# Nanobody variants against an ACB domain-containing protein

The target was an ACB (acyl-CoA-binding) domain-containing protein from Protostomia.

Target sequence: MNTNEGMQKDIILGVNAIRTNRHEQFERAAEAVKALTKRPTDDELLELYALFKQATLGDNNTSKPGMLDLKGKVKWEAWNKKKGTSQEVAKQAYIDYVNQLIEKYK

Starting nanobody (VHH): QLQLVESGGGLVQAGGSMRLSCAASGSDIGYYVGWHRQAPGKQRELVAAIEGGEMGYDDSVKGRFTISRDNTKNTVYLQMNSLKVEDTAVYYCARYDLRKILKAYWGQGTQVTVSS

The two are predicted to dock like this:
């Protein structure tokens, strides 16, 4: 009982430390992308948007944008395609993608 | 390769009616199609769209314009009624790709001139 409870607490503390570290890396990635000297393509900006939304808000549960809101619908669909990805996985995917873009545009 | 050709434009008196056609060749016209217009000195604006079976209109044309499709003719139409001088523009049809920001396949346009 006490040994099993101690193991559960250690697992919870380890998970929380990993999430805190990843969140800090995620915030650094968001700042780094702002510092790019060349503008990413529209498709790259769309992927950054979708991953950021999934990482910060989780699954897209919003209503589809209006029929004439073409840009909104494209962004909504890109975020919607990330549905089912956990926020922690999306944070890591965002970090990885930003690193790819920094290498591409350095 | 998808080609879109607009037709049906011309000169019409205010209060009149006109139907524009957007015929596709090379491939299916697609699920999401709209009509834009560009008046002299103004930006191109989206005035009507059809997405599957759903239609949407800009407030400036609501109640006067009707978008429709005929899949057997691979064609989308814009019926324009109660035309105003302000409707004078080049009208373009577009097929959209929702996977990319503002990517569209455009026709060449057809002139609509509404005289008073």
């Amino acid at each position: 009982m006490n040994t099993n409870e101690g193991m559960q607490k250690d697992i919870i503390l380890g998970v929380n430390a990993i999430r805190t570290n990843r969140h800090e890396q995620f915030e650094r990635a968001a700042e780094a992308v702002k510092a790019l000297t060349k503008r990413p393509t529209d498709d790259e900006l769309l992927e950054l948007y979708a991953l950021f939304k999934q990482a910060t808000l989780g699954d897209n549960n919003t209503s589809k944008p209006g029929m004439l809101d073409l840009k909104g619908k494209v962004k909504w669909e890109a975020w919607n395609k990330k549905k089912g990805t956990s926020q922690e996985v999306a944070k890591q995917a965002y970090i990885d993608y930003v690193n790819q873009l920094i290498e591409k545009y350095k | 390769q998808l080609q879109l050709v607009e037709s049906g434009g011309g000169l019409v008196q205010a209060g009149g009616s006109m139907r524009l056609s957007c015929a596709a060749s090379g491939s299916d016209i697609g699920y999401y199609v709209g009509w834009h217009r560009q008046a002299p000195g103004k930006q191109r604006e989206l005035v009507a769209a059809i997405e599957g079976g759903e239609m949407g209109y800009d407030d400036s044309v609501k109640g006067r314009f009707t978008i429709s499709r005929d899949n057997t003719k691979n064609t989308v139409y814009l019926q324009m009624n109660s035309l105003k001088v302000e409707d004078t523009a080049v009208y373009y049809c577009a097929r959209y790709d929702l996977r990319k920001i503002l990517k569209a396949y455009w026709g060449q346009g057809t002139q609509v001139t509404v005289s008073s």

The site was a mostly helical surface, where hydrophobic L46, L70 and V74 lay among charged D43, K73, E77 and K81, next to a loop carrying M67 and L68. All complexes were modeled, and every binding outcome was a prediction drawn from them rather than a measurement. Numbering runs sequentially along each chain and follows no antibody scheme.

In the starting nanobody, Y32 of CDR1 and E51 of CDR2 both met target M67 and K73, while the binder's own L46, a framework residue, rested against target L68 and L70. CDR3 supplied further packing through Y96, L98, I101 and L102. Each variant was compared with its parent, the best design up to that point.

## M55T/I101N

Combining M55T in CDR2 with I101N in CDR3 left predicted binding about the same, and neither mutation was kept. Binder residue 55 only grazed target M67, whether methionine or threonine. I101 had packed against target D42 and L46; the asparagine retained L46 and hydrogen-bonded to target D43. Elsewhere, binder L98 lost contact with target K73, so the new bond may have been offset by lost packing.

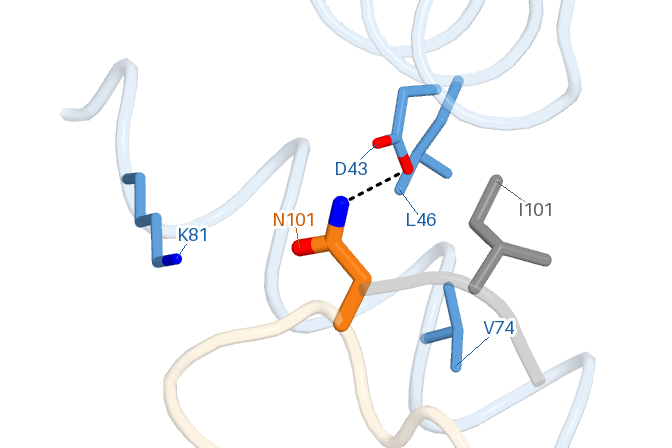
I101N near target D43, L46, V74 and K81, with the old binder laid onto the new pose, the old side chain gray, the new one orange and target residues blue. In every panel, a dashed line is a polar contact in that particular model; the discussion ignores those that don't recur across predictions.

## R99F

R99F, in CDR3, underperformed the parent in silico and was dropped. The arginine had made only glancing contact with target L46 and K81, and the variant could not be placed confidently. An aromatic ring may have been a poor match for this largely charged edge of the site.

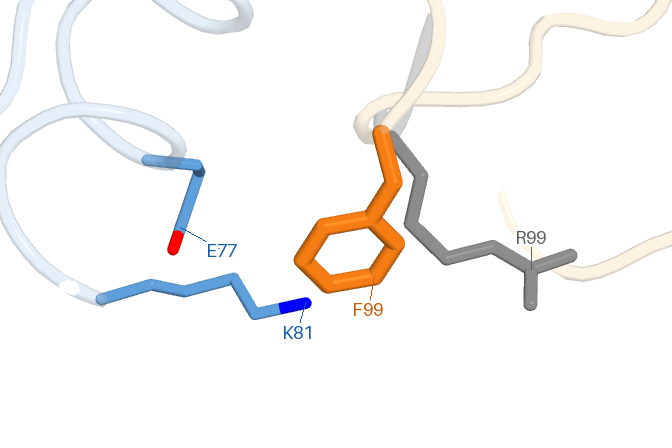
R99F with target E77 and K81.

## L102V

Shortening a CDR3 side chain with L102V made no appreciable difference in silico, so the parent stayed. Leucine had lain against target L70 and K71, whereas valine met L70 and V74. One small patch of packing apparently replaced another of similar worth.

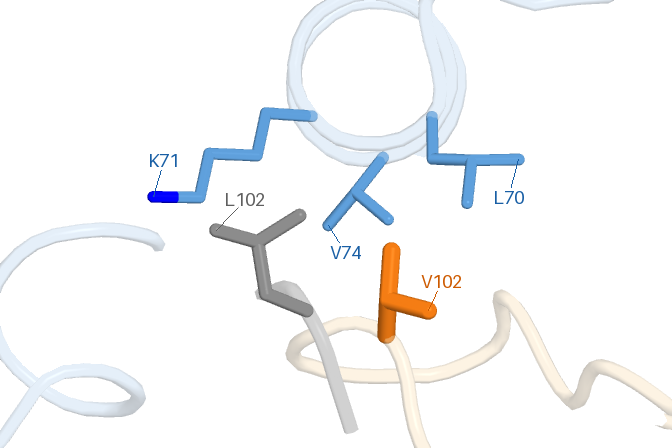
L102V beside target L70, K71 and V74.

## D58W

D58W, in CDR2, brought a large predicted loss and was discarded. The aspartate had scarcely reached target L68, and no reliable pose emerged with tryptophan. The bulky indole may not have fitted beside the target loop, or the aspartate may have helped shape CDR2.

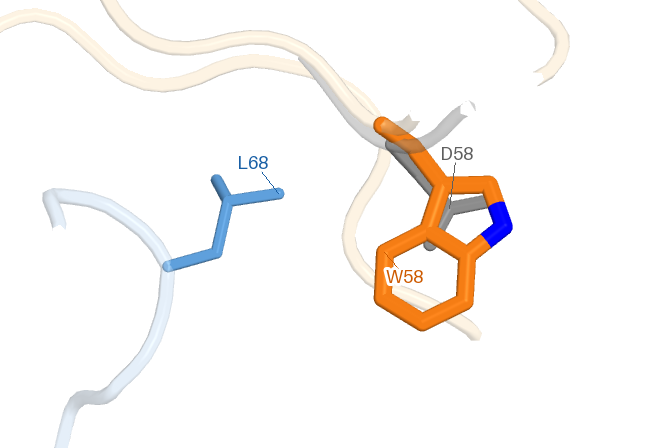
D58W next to target L68.

## Y32S/K100W

The variant carrying Y32S in CDR1 and K100W in CDR3 underperformed in silico and was set aside. Y32 had hydrogen-bonded to the backbone of target M67 and packed against L70 and K73, while K100 had only skimmed target D43, L46 and V74. The new pose was uncertain. Serine was probably too short to replace the tyrosine's contacts, although the tryptophan could also have contributed.

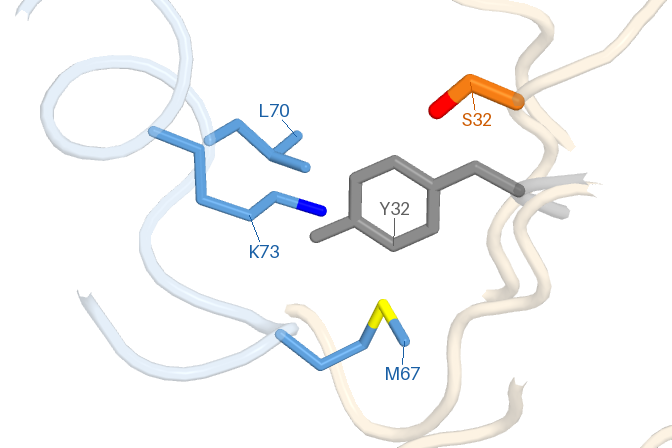
Y32S with target M67, L70 and K73.

## D58R

D58R gave a predicted loss and was not retained. The faint contact between this CDR2 position and target L68 explained little, and the variant had no dependable pose. Since arginine and tryptophan both did worse than aspartate, the position seemed to prefer a short or acidic side chain.

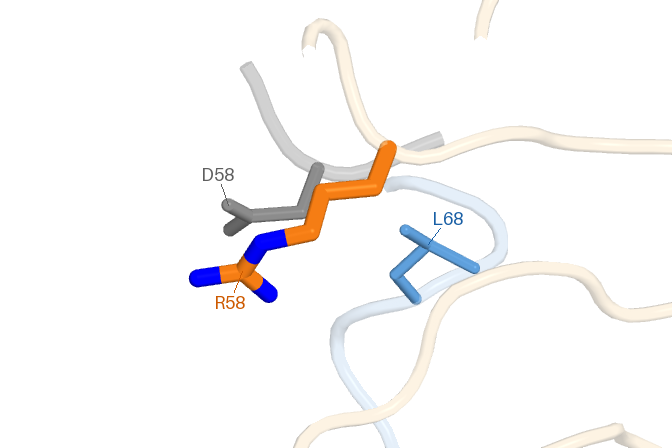
D58R next to target L68.

## Y96H

Y96H, in CDR3, outperformed the parent in silico and replaced it. Both rings packed against target L70, but with histidine present, binder E54 also settled against target M67. The smaller ring may have let the nanobody seat itself better on the loop while still covering the leucine.

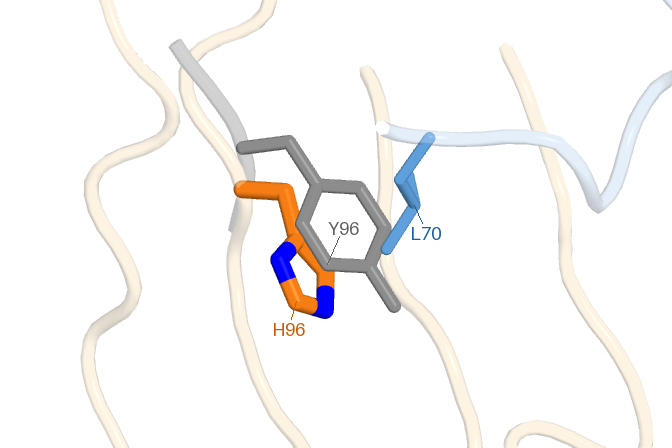
Y96H against target L70.

## E54T

With E54T in CDR2, predicted binding was essentially unchanged, and the glutamate stayed. Threonine gave up most of the packing on target M67. Meanwhile, binder K100 gained packing and a salt bridge with target D43, and binder I101 reached target K71, which may have compensated.

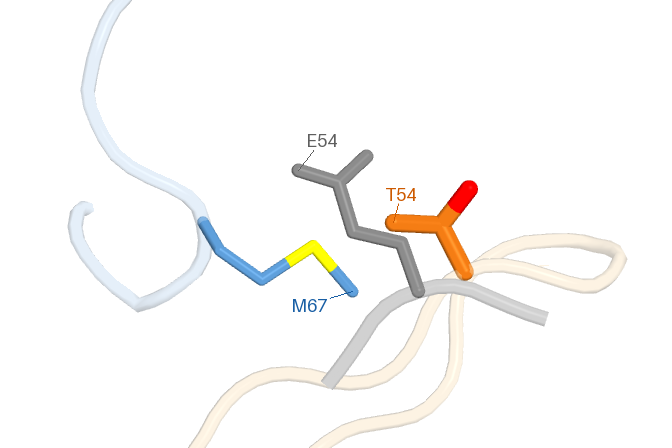
E54T beside target M67.

## A49Y

A large predicted loss followed A49Y in CDR2, and the mutation was rejected. The alanine had sat at the fringe of target M67 and L68, and the tyrosine variant found no convincing pose. Room for a methyl group need not be room for a phenol ring, so crowding was a plausible cause.

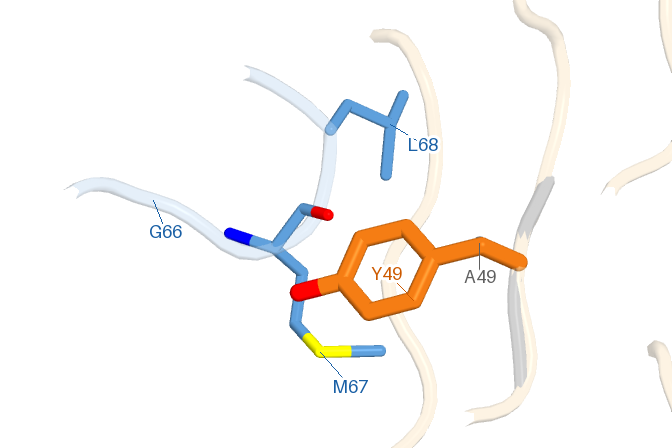
A49Y near target G66, M67 and L68, with the variant laid onto the parent's pose.

## Y57F/L102G

Together, Y57F in CDR2 and L102G in CDR3 produced a predicted gain, and both were carried forward. Binder residue 57 remained in marginal contact with target L68. In this parent, L102 only brushed target V74, and glycine made no stable contact, but binder K100 now packed against target D43. Glycine's backbone freedom may have let CDR3 adjust, though neither mutation was tested alone.

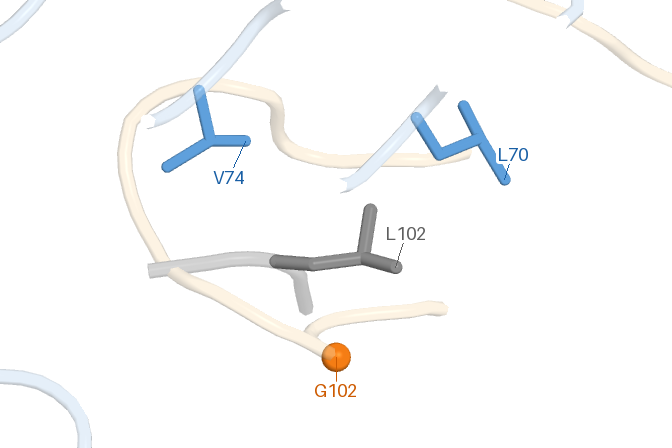
L102G with target L70 and V74.

## E51R/F57K/L98N/K100I

E51R/F57K/L98N/K100I, spanning CDR2 and CDR3, underperformed the parent by a wide margin in silico and was dropped. E51 had packed against target M67 and formed a salt bridge with K73. L98 had covered target K73 and V74, K100 had met target D43, and F57 had grazed target L68.

The variant could not be positioned reliably. Arginine would put a positive charge near target K73, and asparagine would remove hydrophobic cover from V74. Both were plausible costs, but the four effects could not be separated.

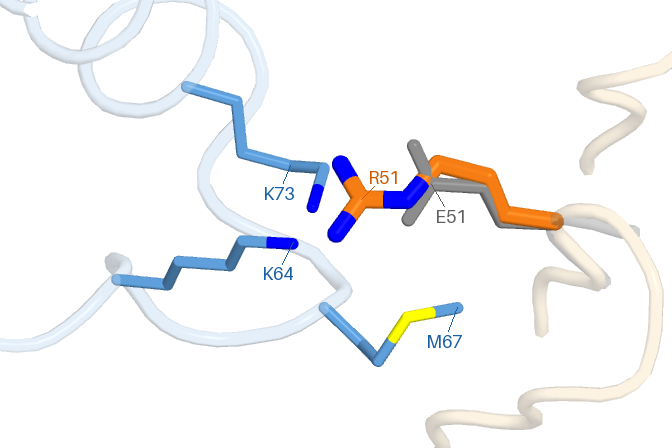
E51R near target K64, M67 and K73, with the variant superposed on the parent's pose.

## F57M

F57M was neutral in silico, so phenylalanine remained. Aromatic ring and flexible thioether alike hardly reached target L68, consistent with this CDR2 side chain contributing little directly to the interface.

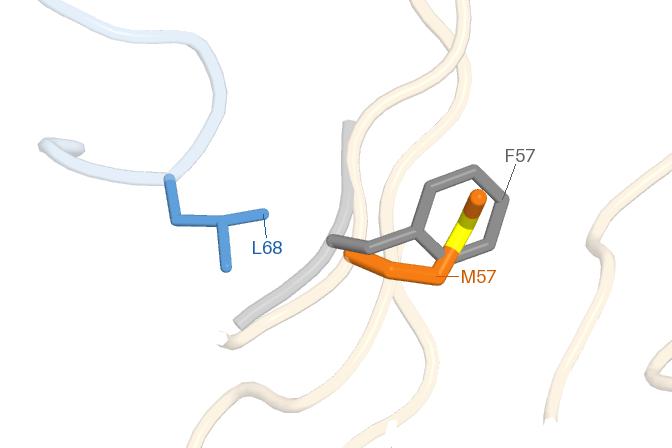
F57M next to target L68.

## H96Y

Restoring the starting CDR3 tyrosine with H96Y caused a predicted loss, and histidine was kept. Either residue lay against target L70, so the contacts alone did not explain the difference. The result did agree with Y96H, showing the same preference in a second sequence background.

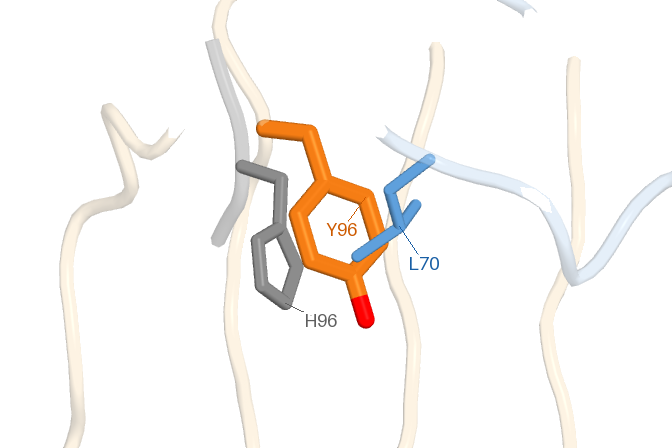
H96Y against target L70.

## I101Y

I101Y, in CDR3, yielded a predicted gain and became the parent. Isoleucine had packed against target D42, L46 and V74. Tyrosine lay against D43 and L46 and hydrogen-bonded to target E47, its ring and hydroxyl apparently suiting a leucine surrounded by acids.

The neighboring contacts shifted too. Binder R99 gained packing and a salt bridge with target E77, while binder L98 lost target V74 and binder K100 lost target D43.

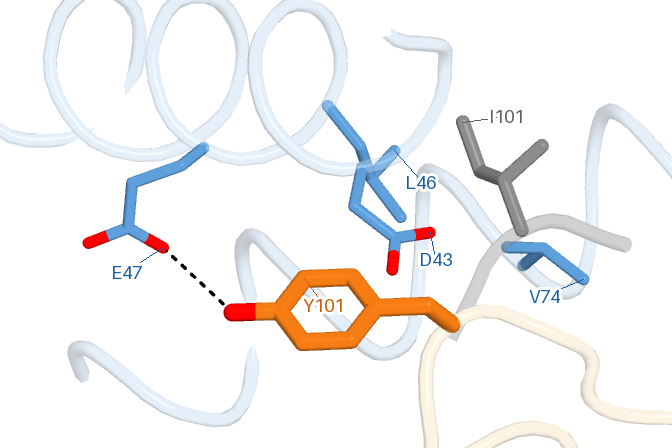
I101Y among target D43, L46, E47 and V74, with the old binder laid onto the new pose.

## H96A

H96A greatly underperformed the parent in silico and was discarded. It removed the CDR3 ring that had rested on target L70, leaving no trustworthy pose. Taken with the tyrosine comparisons, this suggested that the position needed some bulk, with the compact imidazole fitting best of the three.

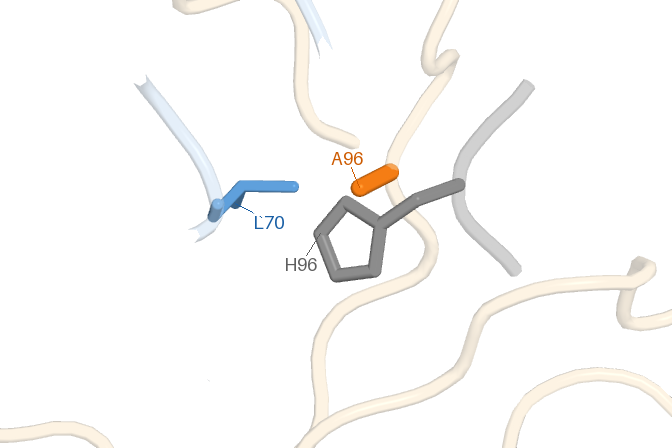
H96A with target L70.

## Y32I/R99L

Pairing Y32I in CDR1 with R99L in CDR3 led to a large predicted loss, and the parent stood. The variant's pose was unresolved, but isoleucine lacked the ring and hydroxyl with which Y32 had engaged target M67, L70 and K73, and leucine could not replace the salt bridge to target E77. Both variants lacking Y32 had now fared worse, although each carried a second mutation.

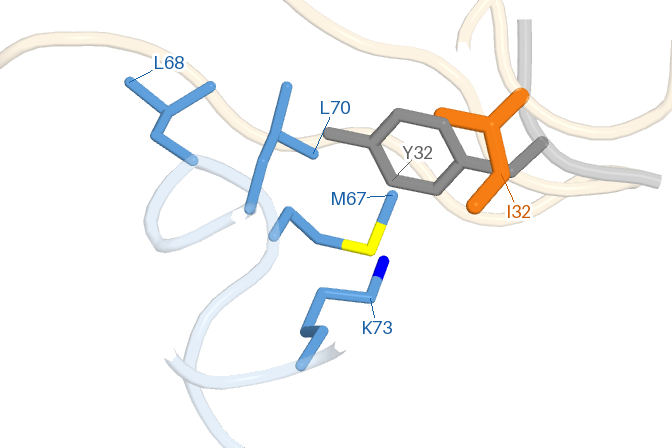
Y32I with target M67, L68, L70 and K73.

## F57Y/L98I/R99S/Y101N

F57Y/L98I/R99S/Y101N outperformed the parent in silico, and all four mutations were kept. In CDR2, the restored Y57 still only skimmed target L68. In CDR3, I98 held target K73 and recovered V74, while S99 traded the arginine's contacts with target E77 for a backbone hydrogen bond to target K81. N101 lost the tyrosine's bond to target E47 but bonded to D43 and stayed against L46. Binder Y32 also added packing on target M67.

No single mutation could take the credit. N101 had made the same contacts in the neutral M55T/I101N variant, so its value may have depended on its neighbors.

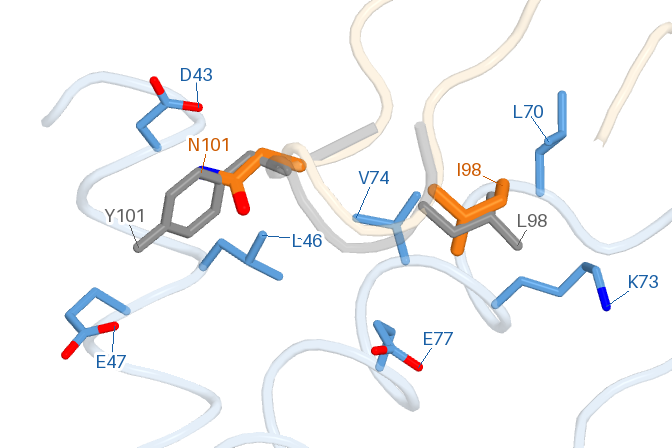
Y101N and L98I with target D43, L46, E47, L70, K73, V74 and E77.

## The resulting design and the target's preferences

That last variant was the best overall, with a large predicted gain over the start and a confidently modeled interface. Its net mutations were Y96H/L98I/R99S/I101N/L102G.

Final sequence: QLQLVESGGGLVQAGGSMRLSCAASGSDIGYYVGWHRQAPGKQRELVAAIEGGEMGYDDSVKGRFTISRDNTKNTVYLQMNSLKVEDTAVYYCARHDISKNGKAYWGQGTQVTVSS

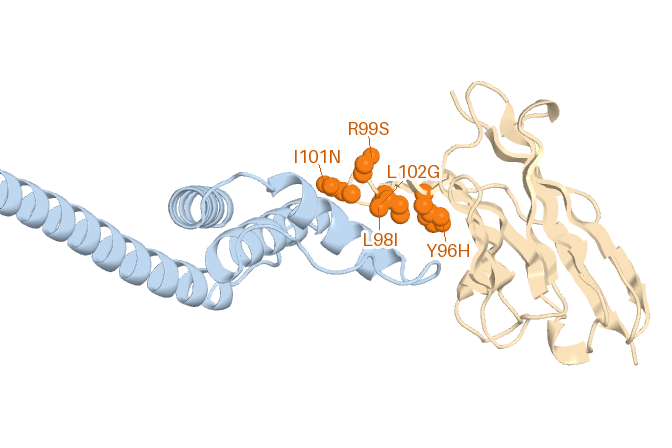
The whole final complex, with the target pale blue, the binder pale orange and side chains that differ from the start as orange spheres.

The predictions favored a binder that enclosed the target's hydrophobic M67, L68 and L70. On the nanobody, that meant a tyrosine at 32 for packing and a hydrogen bond to the target backbone, a framework leucine at 46, and a compact ring at 96, where histidine surpassed both tyrosine and alanine. An acidic residue at 51 complemented target K73, though binder positions 32, 46 and 51 were never varied alone.

Along the helices, the favored CDR3 placed a branched hydrophobic residue at 98 over target K73 and V74. At 101 it used a side chain able both to pack against target L46 and to hydrogen-bond to a nearby acid, with small residues at 99 and 102 completing the best combination.

Binder positions 54 and 57 tolerated modest changes. The predictions argued against large side chains at 49 and 58, phenylalanine at 99 and loss of the ring at 96. Less directly, they also disfavored replacing Y32 or reversing the charge of E51.